A histidine sits in the short loop between two strands of our target, a lipocalin-like domain-containing protein from Bacteroidota. With the neighbouring tyrosines, an aspartate and a pair of isoleucines, it makes up the surface facing our 63-residue helical minibinder. Every structure here is predicted, and every change in binding is a model's judgment of that structure, with nothing measured.

Here is the target: MKKWVPLFTMTLLLCSAVSCTETPSETKTSYSWQLILEKPSSVPIGLQIWKYADFFNDGTFVLSVDYYHGAQDTDTFQYSDSGNVIRIYDMYGKDWIGTMPSGAIQAGNTVQFKAESGEGYFALKYLGN

And here is the starting binder: MMTEEEIAERLVAEFVREVRRNPGSALEILDRIMERGAREIPDSGIIVQLHKQMVKALREMMQ

This is the structural model for those sequences.
């Protein structure tokens, strides 16, 4: 255990990336973000069908839409962050990069996401939950 | 009499037909048919399946 752990693990470096951060919203009763498509033709159609988004502290990013009678459909993706930079992985054929503000985010603030390769962008507007 | 599931199947077929006629309005068509489905189908599970099937169909038509 002791001799070989450093060769196979990303232990303290990965743990330190998580350990100092409080996880303020592991469960939500409402949506944190509204999806804003300033130029819908710039993003895949599969992205255009959603209305809301949430980042969860388990590393999942969830797009959602609601209908009558409490019906909700979702699609789920993985994300990671490094400092203020957010990467959403393999979302409709692309990775998406956004930068969160360094301070506390306020309701109504937006964060832009751009395709890492190719064209495309969208925004998320924080809803204050 | 038509079951809620049969209503949903008919709506998916209508969605596909309308999008093929006017692909540029696909999202408008999706929203309109979902609104109609939600009024006709009280079961929320079937509404979610309706949305999933229409999204699947949309993705296939884009290929």
């Amino acid at each position: 255990m002791k001799k070989w752990v450093p060769l196979f693990t990303m232990t303290l470096l990965l743990c330190s990336a998580v350990s100092c951060t409080e996880t303020p919203s592991e469960t939500k009763t409402s949506y944190s973000w509204q999806l804003i498509l300033e130029k819908p033709s710039s993003v895949p159609i599969g992205l255009q069908i959603w209305k809301y988004a949430d980042f969860f502290n388990d590393g999942t990013f969830v797009l959602s839409v609601d209908y009558y009678h409490g019906a909700q459909d979702t699609d789920t993706f993985q994300y990671s962050d490094s400092g203020n930079v957010i990467r959403i992985y393999d979302m409709y054929g692309k990775d998406w990069i956004g930068t969160m503000p360094s301070g506390a985010i306020q309701a109504g603030n937006t964060v832009q996401f751009k395709a890492e390769s190719g064209e495309g962008y969208f925004a998320l507007k924080y809803l204050g939950n | 009499m038509m079951t809620e599931e049969e209503i949903a199947e008919r709506l998916v077929a209508e969605f596909v037909r309308e999008v093929r006629r006017n692909p540029g309005s696909a999202l408008e068509i999706l929203d309109r048919i979902m609104e109609r489905g939600a009024r006709e189908i009280p079961d929320s599970g079937i509404i979610v399946q309706l949305h999933k099937q229409m999204v699947k169909a949309l993705r296939e038509m884009m290929q």

The binder's second helix lays L27 and L30 against target I49, and M34 against target Y67, while its A38 hydrogen-bonds to the backbone of that histidine, H69. From the third helix, H51 and K52 engage target D73, and L58 rests on target I45. Each trial mutates the best design so far, the baseline.

Trial 1 changes E to G at position 35, K to Y at 52 and M to L at 62. Computed binding goes down sharply, and the model cannot place the binder with confidence. Binder E35 only grazed target Y68, and M62 had no steady partner. K52, though, formed a salt bridge with target D73, which a neutral tyrosine cannot replace, making it a plausible culprit.

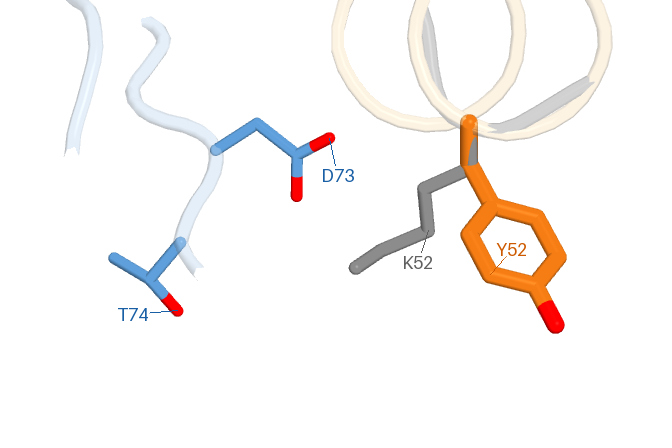
K to Y at position 52, overlaid on the earlier pose near target D73 and T74, with the old side chain gray, the new one orange and the target blue. In every panel, a dashed line is a polar contact in that particular model; a bond that most other predictions lack is treated as absent in the text.

Trial 2 brings L to K at position 30, I to E at 41 and P to V at 42, and is expected to hurt badly. No reliable pose emerges. Binder I41 and P42 merely brushed target H69, but L30 packed against target I49, a greasy neighbour that may suit a charge poorly.

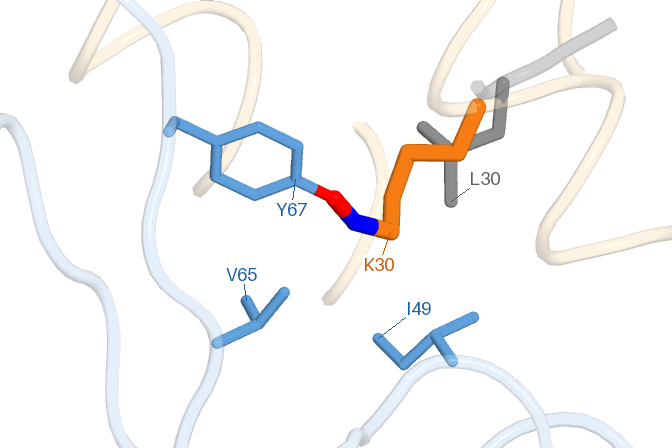
L to K at position 30, with target I49, V65 and Y67.

In trial 3, L to W at position 58 sends computed binding up substantially. The leucine touched target I45; the broader indole reaches Q48 as well. The whole pose shifts: binder I41 gains a backbone hydrogen bond to target H69, and binder V48 and H51 meet target Y67 and I49 respectively, while L30, S44 and I47 each give up some packing. The benefit may therefore owe as much to reseating as to the ring. This becomes the baseline.

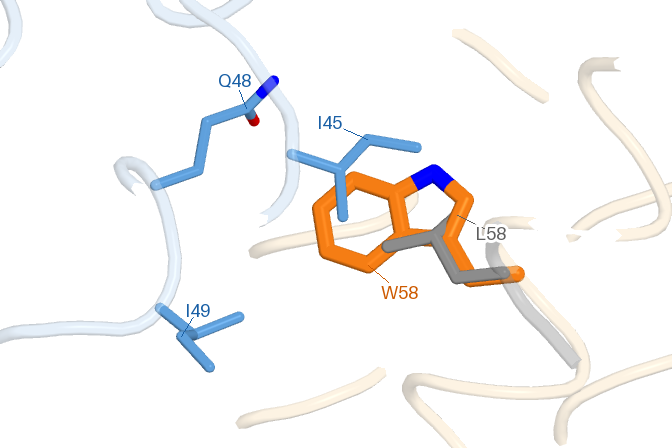
L to W at position 58, the old binder overlaid on the new pose, with target I45, Q48 and I49.

Trial 4 combines E to D at position 35, V to I at 48 and K to F at 52. Computed binding falls a long way, leaving no trustworthy pose. Binder E35 and V48 had been resting on target Y68 and Y67. Those swaps are conservative, whereas phenylalanine again removes the positive partner of target D73.

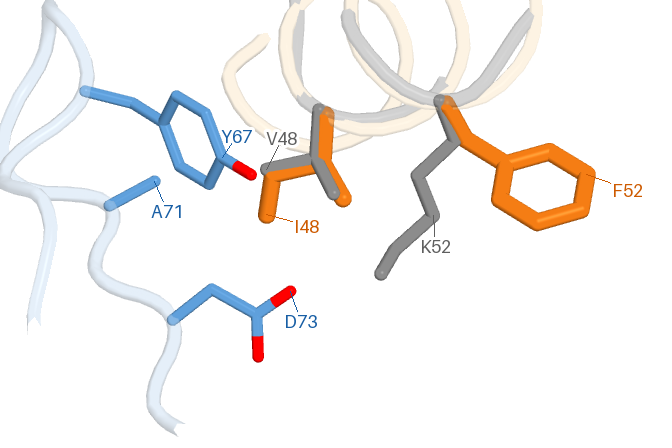
V to I at position 48 and K to F at 52, overlaid on the earlier pose, with target Y67, A71 and D73.

Trial 5, with D to E at position 31, M to W at 34 and I to M at 41, is expected to hurt severely. The placement becomes uncertain. Binder D31 had a salt bridge to target K51, M34 lay on target Y67, and I41 bonded to H69 through the backbone. A longer acid or a rigid indole might not fit the same spacing.

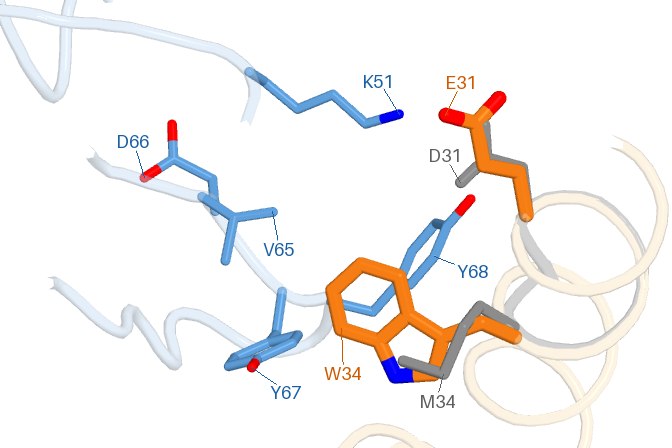
M to W at position 34 and D to E at 31, overlaid on the earlier pose, with target K51, V65, D66, Y67 and Y68.

For trial 6 we have L to F at position 27, M to V at 34 and E to S at 35. Computed binding goes down steeply, without a dependable pose. The original residues leaned on target Q48, Y67 and Y68 respectively. Valine and serine shorten the reach toward the tyrosines, and both favor helices less than the residues they replace.

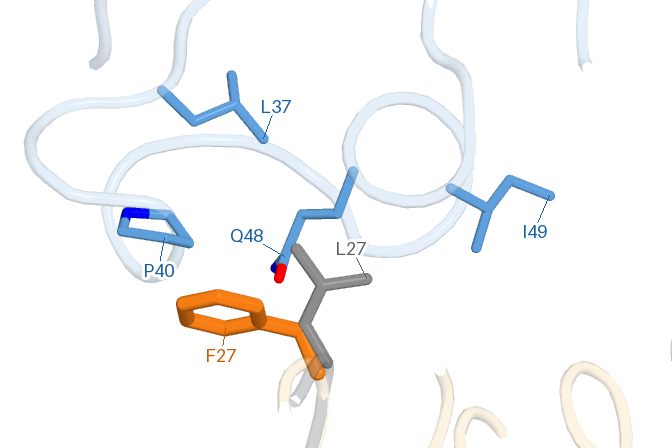
L to F at position 27, overlaid on the earlier pose, with target L37, P40, Q48 and I49.

Trial 7 makes L to F at position 27, D to E at 31 and R to Y at 59, and is expected to hurt greatly. The model finds no convincing arrangement to replace the old contacts with target Q48, K51 and I45. Glutamate keeps the charge and tyrosine can still pack, so the contacts alone leave this unexplained.

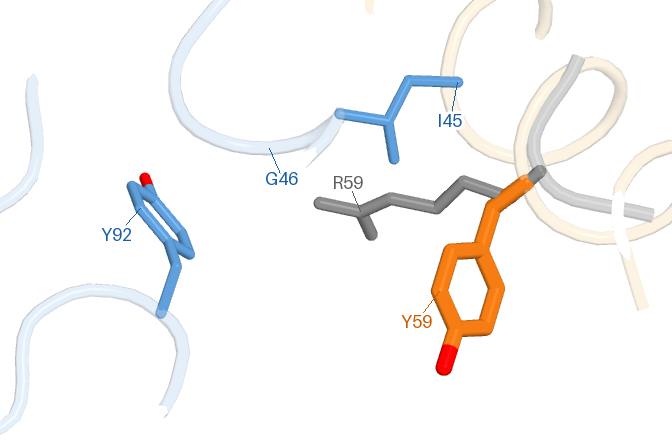
R to Y at position 59, with target I45, G46 and Y92.

Trial 8 changes A to G at position 38, R to E at 39 and P to D at 42. Computed binding goes up. Glycine loses alanine's packing on target Y68 but keeps the backbone hydrogen bond to H69, while the new acids only skim those residues. Binder S44 and I47 settle onto target A71, and I47 onto H69 too, although contacts with target Q48 and Y67 are shed elsewhere. Perhaps the binder can now nestle closer to the histidine loop. All three mutations enter the baseline.

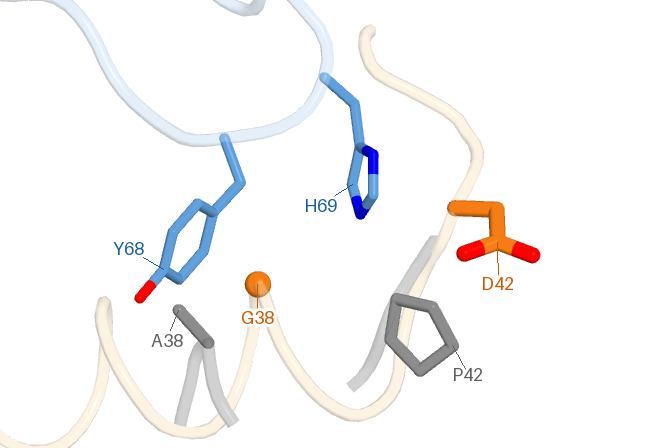
A to G at position 38 and P to D at 42, with target Y68 and H69.

With trial 9 come D to E at position 31, M to F at 34 and S to A at 44, and computed binding drops heavily. The pose is unresolved. Binder D31 was by now only brushing target K51, while M34 packed on target Y67 and S44 on A71. Methionine's flexibility may matter against that tyrosine, though no trial isolates it.

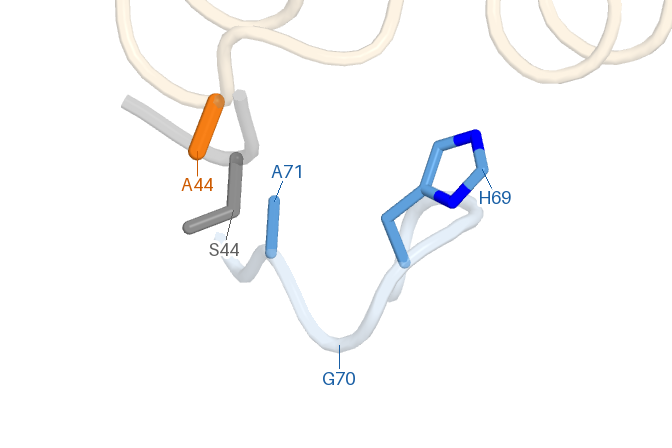
S to A at position 44, with target H69, G70 and A71.

Trial 10 tries D to W at position 31, G to V at 38 and D to H at 42. These are expected to hurt considerably, and no firm pose remains. The binder's aspartates made only glancing contact with target K51 and H69. Its G38, however, held a backbone bond to H69, where a branched valine could crowd the approach.

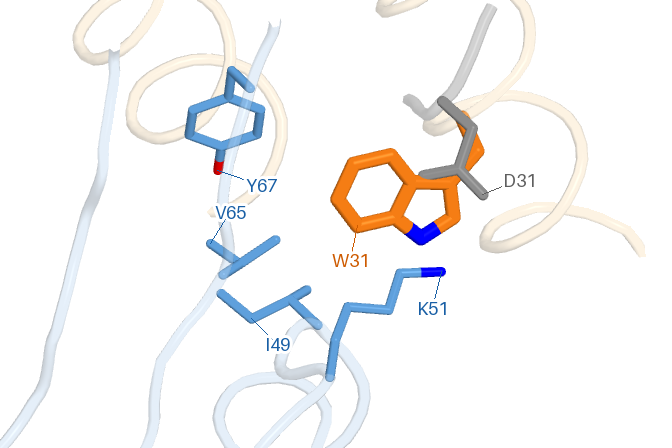
D to W at position 31, with target I49, K51, V65 and Y67.

In trial 11, L to S at position 30, G to A at 37 and S to A at 44 take computed binding far down. Here we do have a pose to inspect. Binder S30 loses leucine's contact with target I49, position 37 has no steady partner either way, and A44 still packs on target A71. Lost packing could contribute, as could the missing hydroxyl at 44.

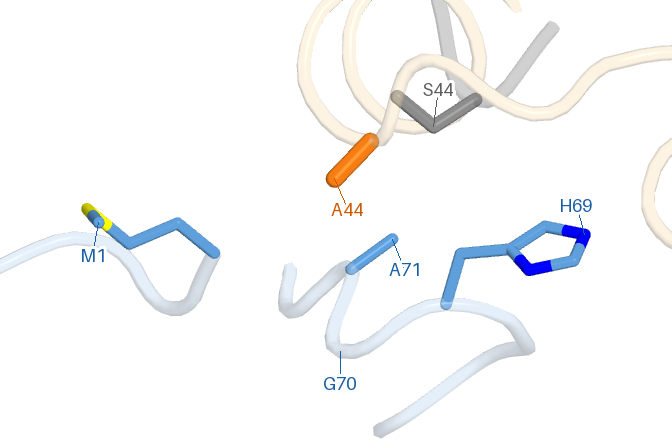
S to A at position 44, with target M1, H69, G70 and A71.

Trial 12 is G to D at position 38 alone, and it is expected to hurt a great deal. The binder, previously bonded here to target H69 through the backbone, no longer docks convincingly. Since alanine and glycine both allow that bond, the likely lesson is that there is little room for a larger or charged group.

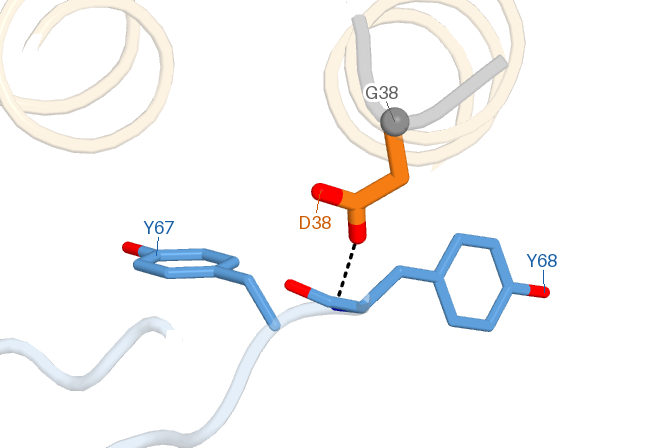
G to D at position 38, with target Y67 and Y68.

Trial 13 changes S to D at position 44, H to Q at 51 and V to A at 55. Computed binding plunges, and the pose is in doubt. Binder H51 had packed among target I49, Y67 and D73, hydrogen-bonding to the latter two. Glutamine offers hydrogen bonds but no ring. The other mutations put a charge beside target A71 and trim the cover over I49.

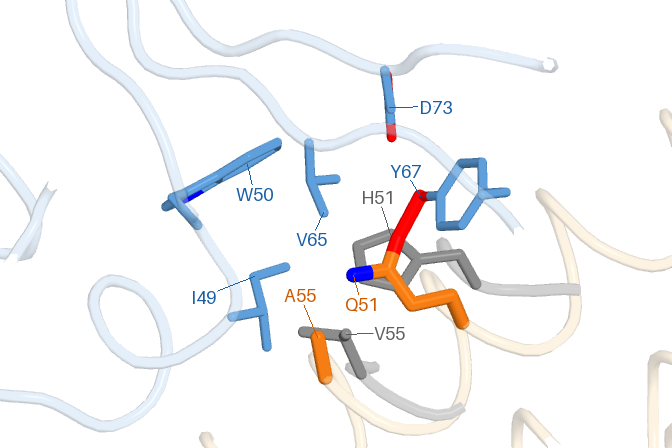
H to Q at position 51 and V to A at 55, with target I49, W50, V65, Y67 and D73.

Trial 14 introduces L to E at position 30, G to P at 38 and V to N at 48, and is expected to hurt markedly. No credible pose survives. Polar groups replace binder side chains that packed on target I49 and along A71, Q72 and D73, and proline may distort the helix where it bonds to H69.

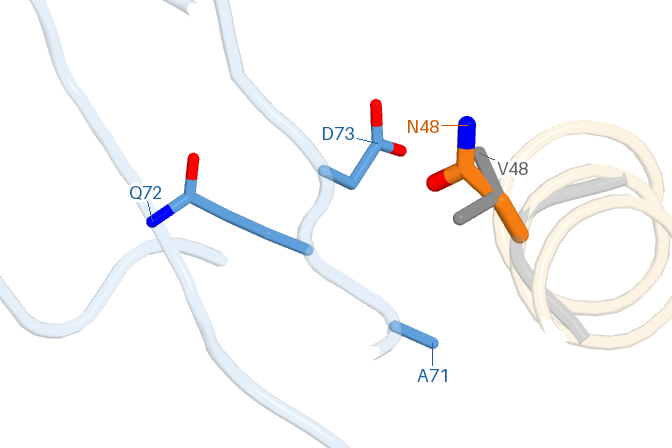
V to N at position 48, overlaid on the earlier pose, with target A71, Q72 and D73.

Trial 15 makes L to S at position 30, W to L at 58 and M to E at 62. Together they are expected to help. Serine keeps contact with target I49 this time, so its effect seems to depend on context. Leucine retains tryptophan's contacts with target I45 and I49 and adds G46. Where methionine simply touched target I45, glutamate also reaches P44 and hydrogen-bonds to the I45 backbone, plausibly capping the start of the target's short helix. Binder H51 trades its bond to target Y67 for one to the I49 backbone. No mutation can be credited alone, and all pass into the baseline.

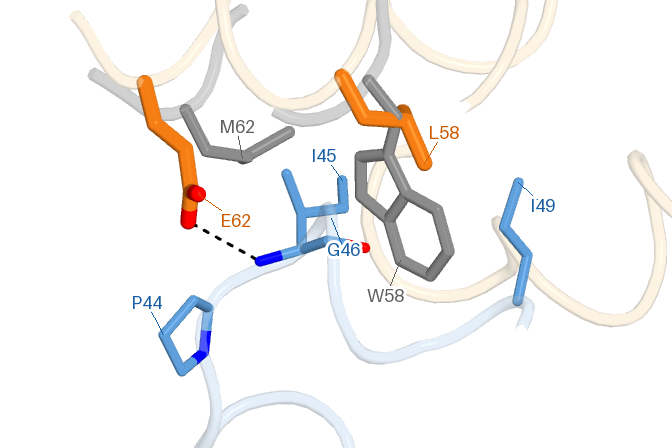
W to L at position 58 and M to E at 62, the old binder overlaid on the new pose, with target P44, I45, G46 and I49.

Trial 16 changes P to A at position 23, K to P at 52 and R to L at 59. Computed binding goes down drastically, with no settled pose. Binder P23 was peripheral and R59 lay on target Y92, but K52 held target D73 by both a salt bridge and a backbone hydrogen bond. Proline removes the charge and probably kinks the helix.

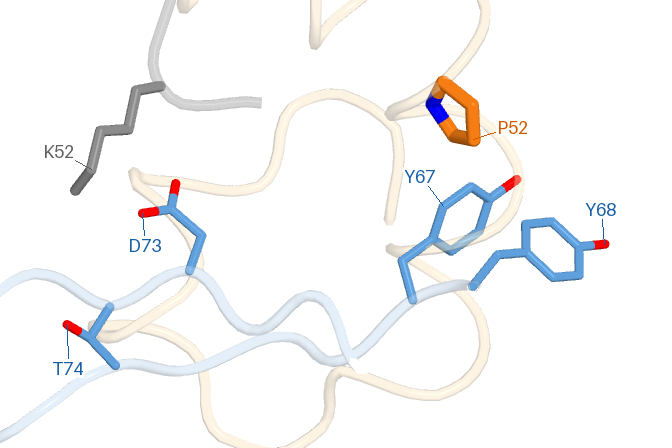
K to P at position 52, overlaid on the earlier pose, with target Y67, Y68, D73 and T74.

The best design overall comes from trial 15, with a confidently modelled interface and computed binding far above the start: MMTEEEIAERLVAEFVREVRRNPGSALEISDRIMERGGEEIDDSGIIVQLHKQMVKALREMEQ

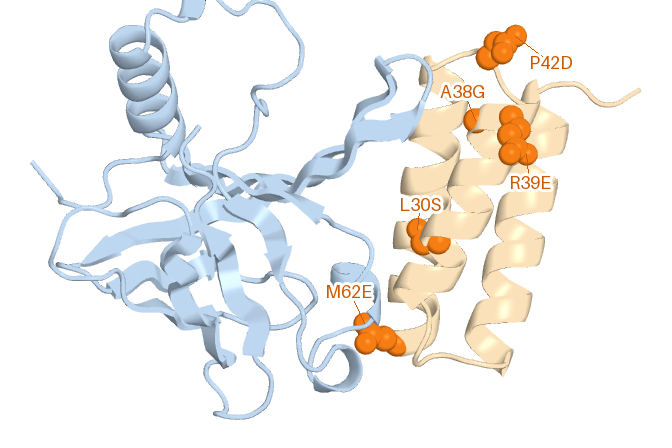
The final complex, target pale blue and binder pale orange, with side chains that differ from the start as orange spheres.

So what does this target want? The predictions favor a binder that grips both the histidine loop and the isoleucine patch. At target H69, that means backbone hydrogen bonds from binder positions 38 and 41, a tiny residue at 38, and S44, I47 and V48 packed around target A71. In the middle, they favor binder H51 and K52 at target D73, flexible M34 on target Y67, and D31 opposite target K51. Over target I45 and I49, they favor nonpolar side chains at binder positions 54, 55 and 58, with glutamate at 62 reaching the backbone.

The clearest thing to avoid is aspartate at binder position 38, and probably anything bulky there. Losing the lysine at 52, replacing the methionine at 34, placing a charge at 30 and putting proline into the contacting helices also accompany large predicted losses, although always alongside other mutations.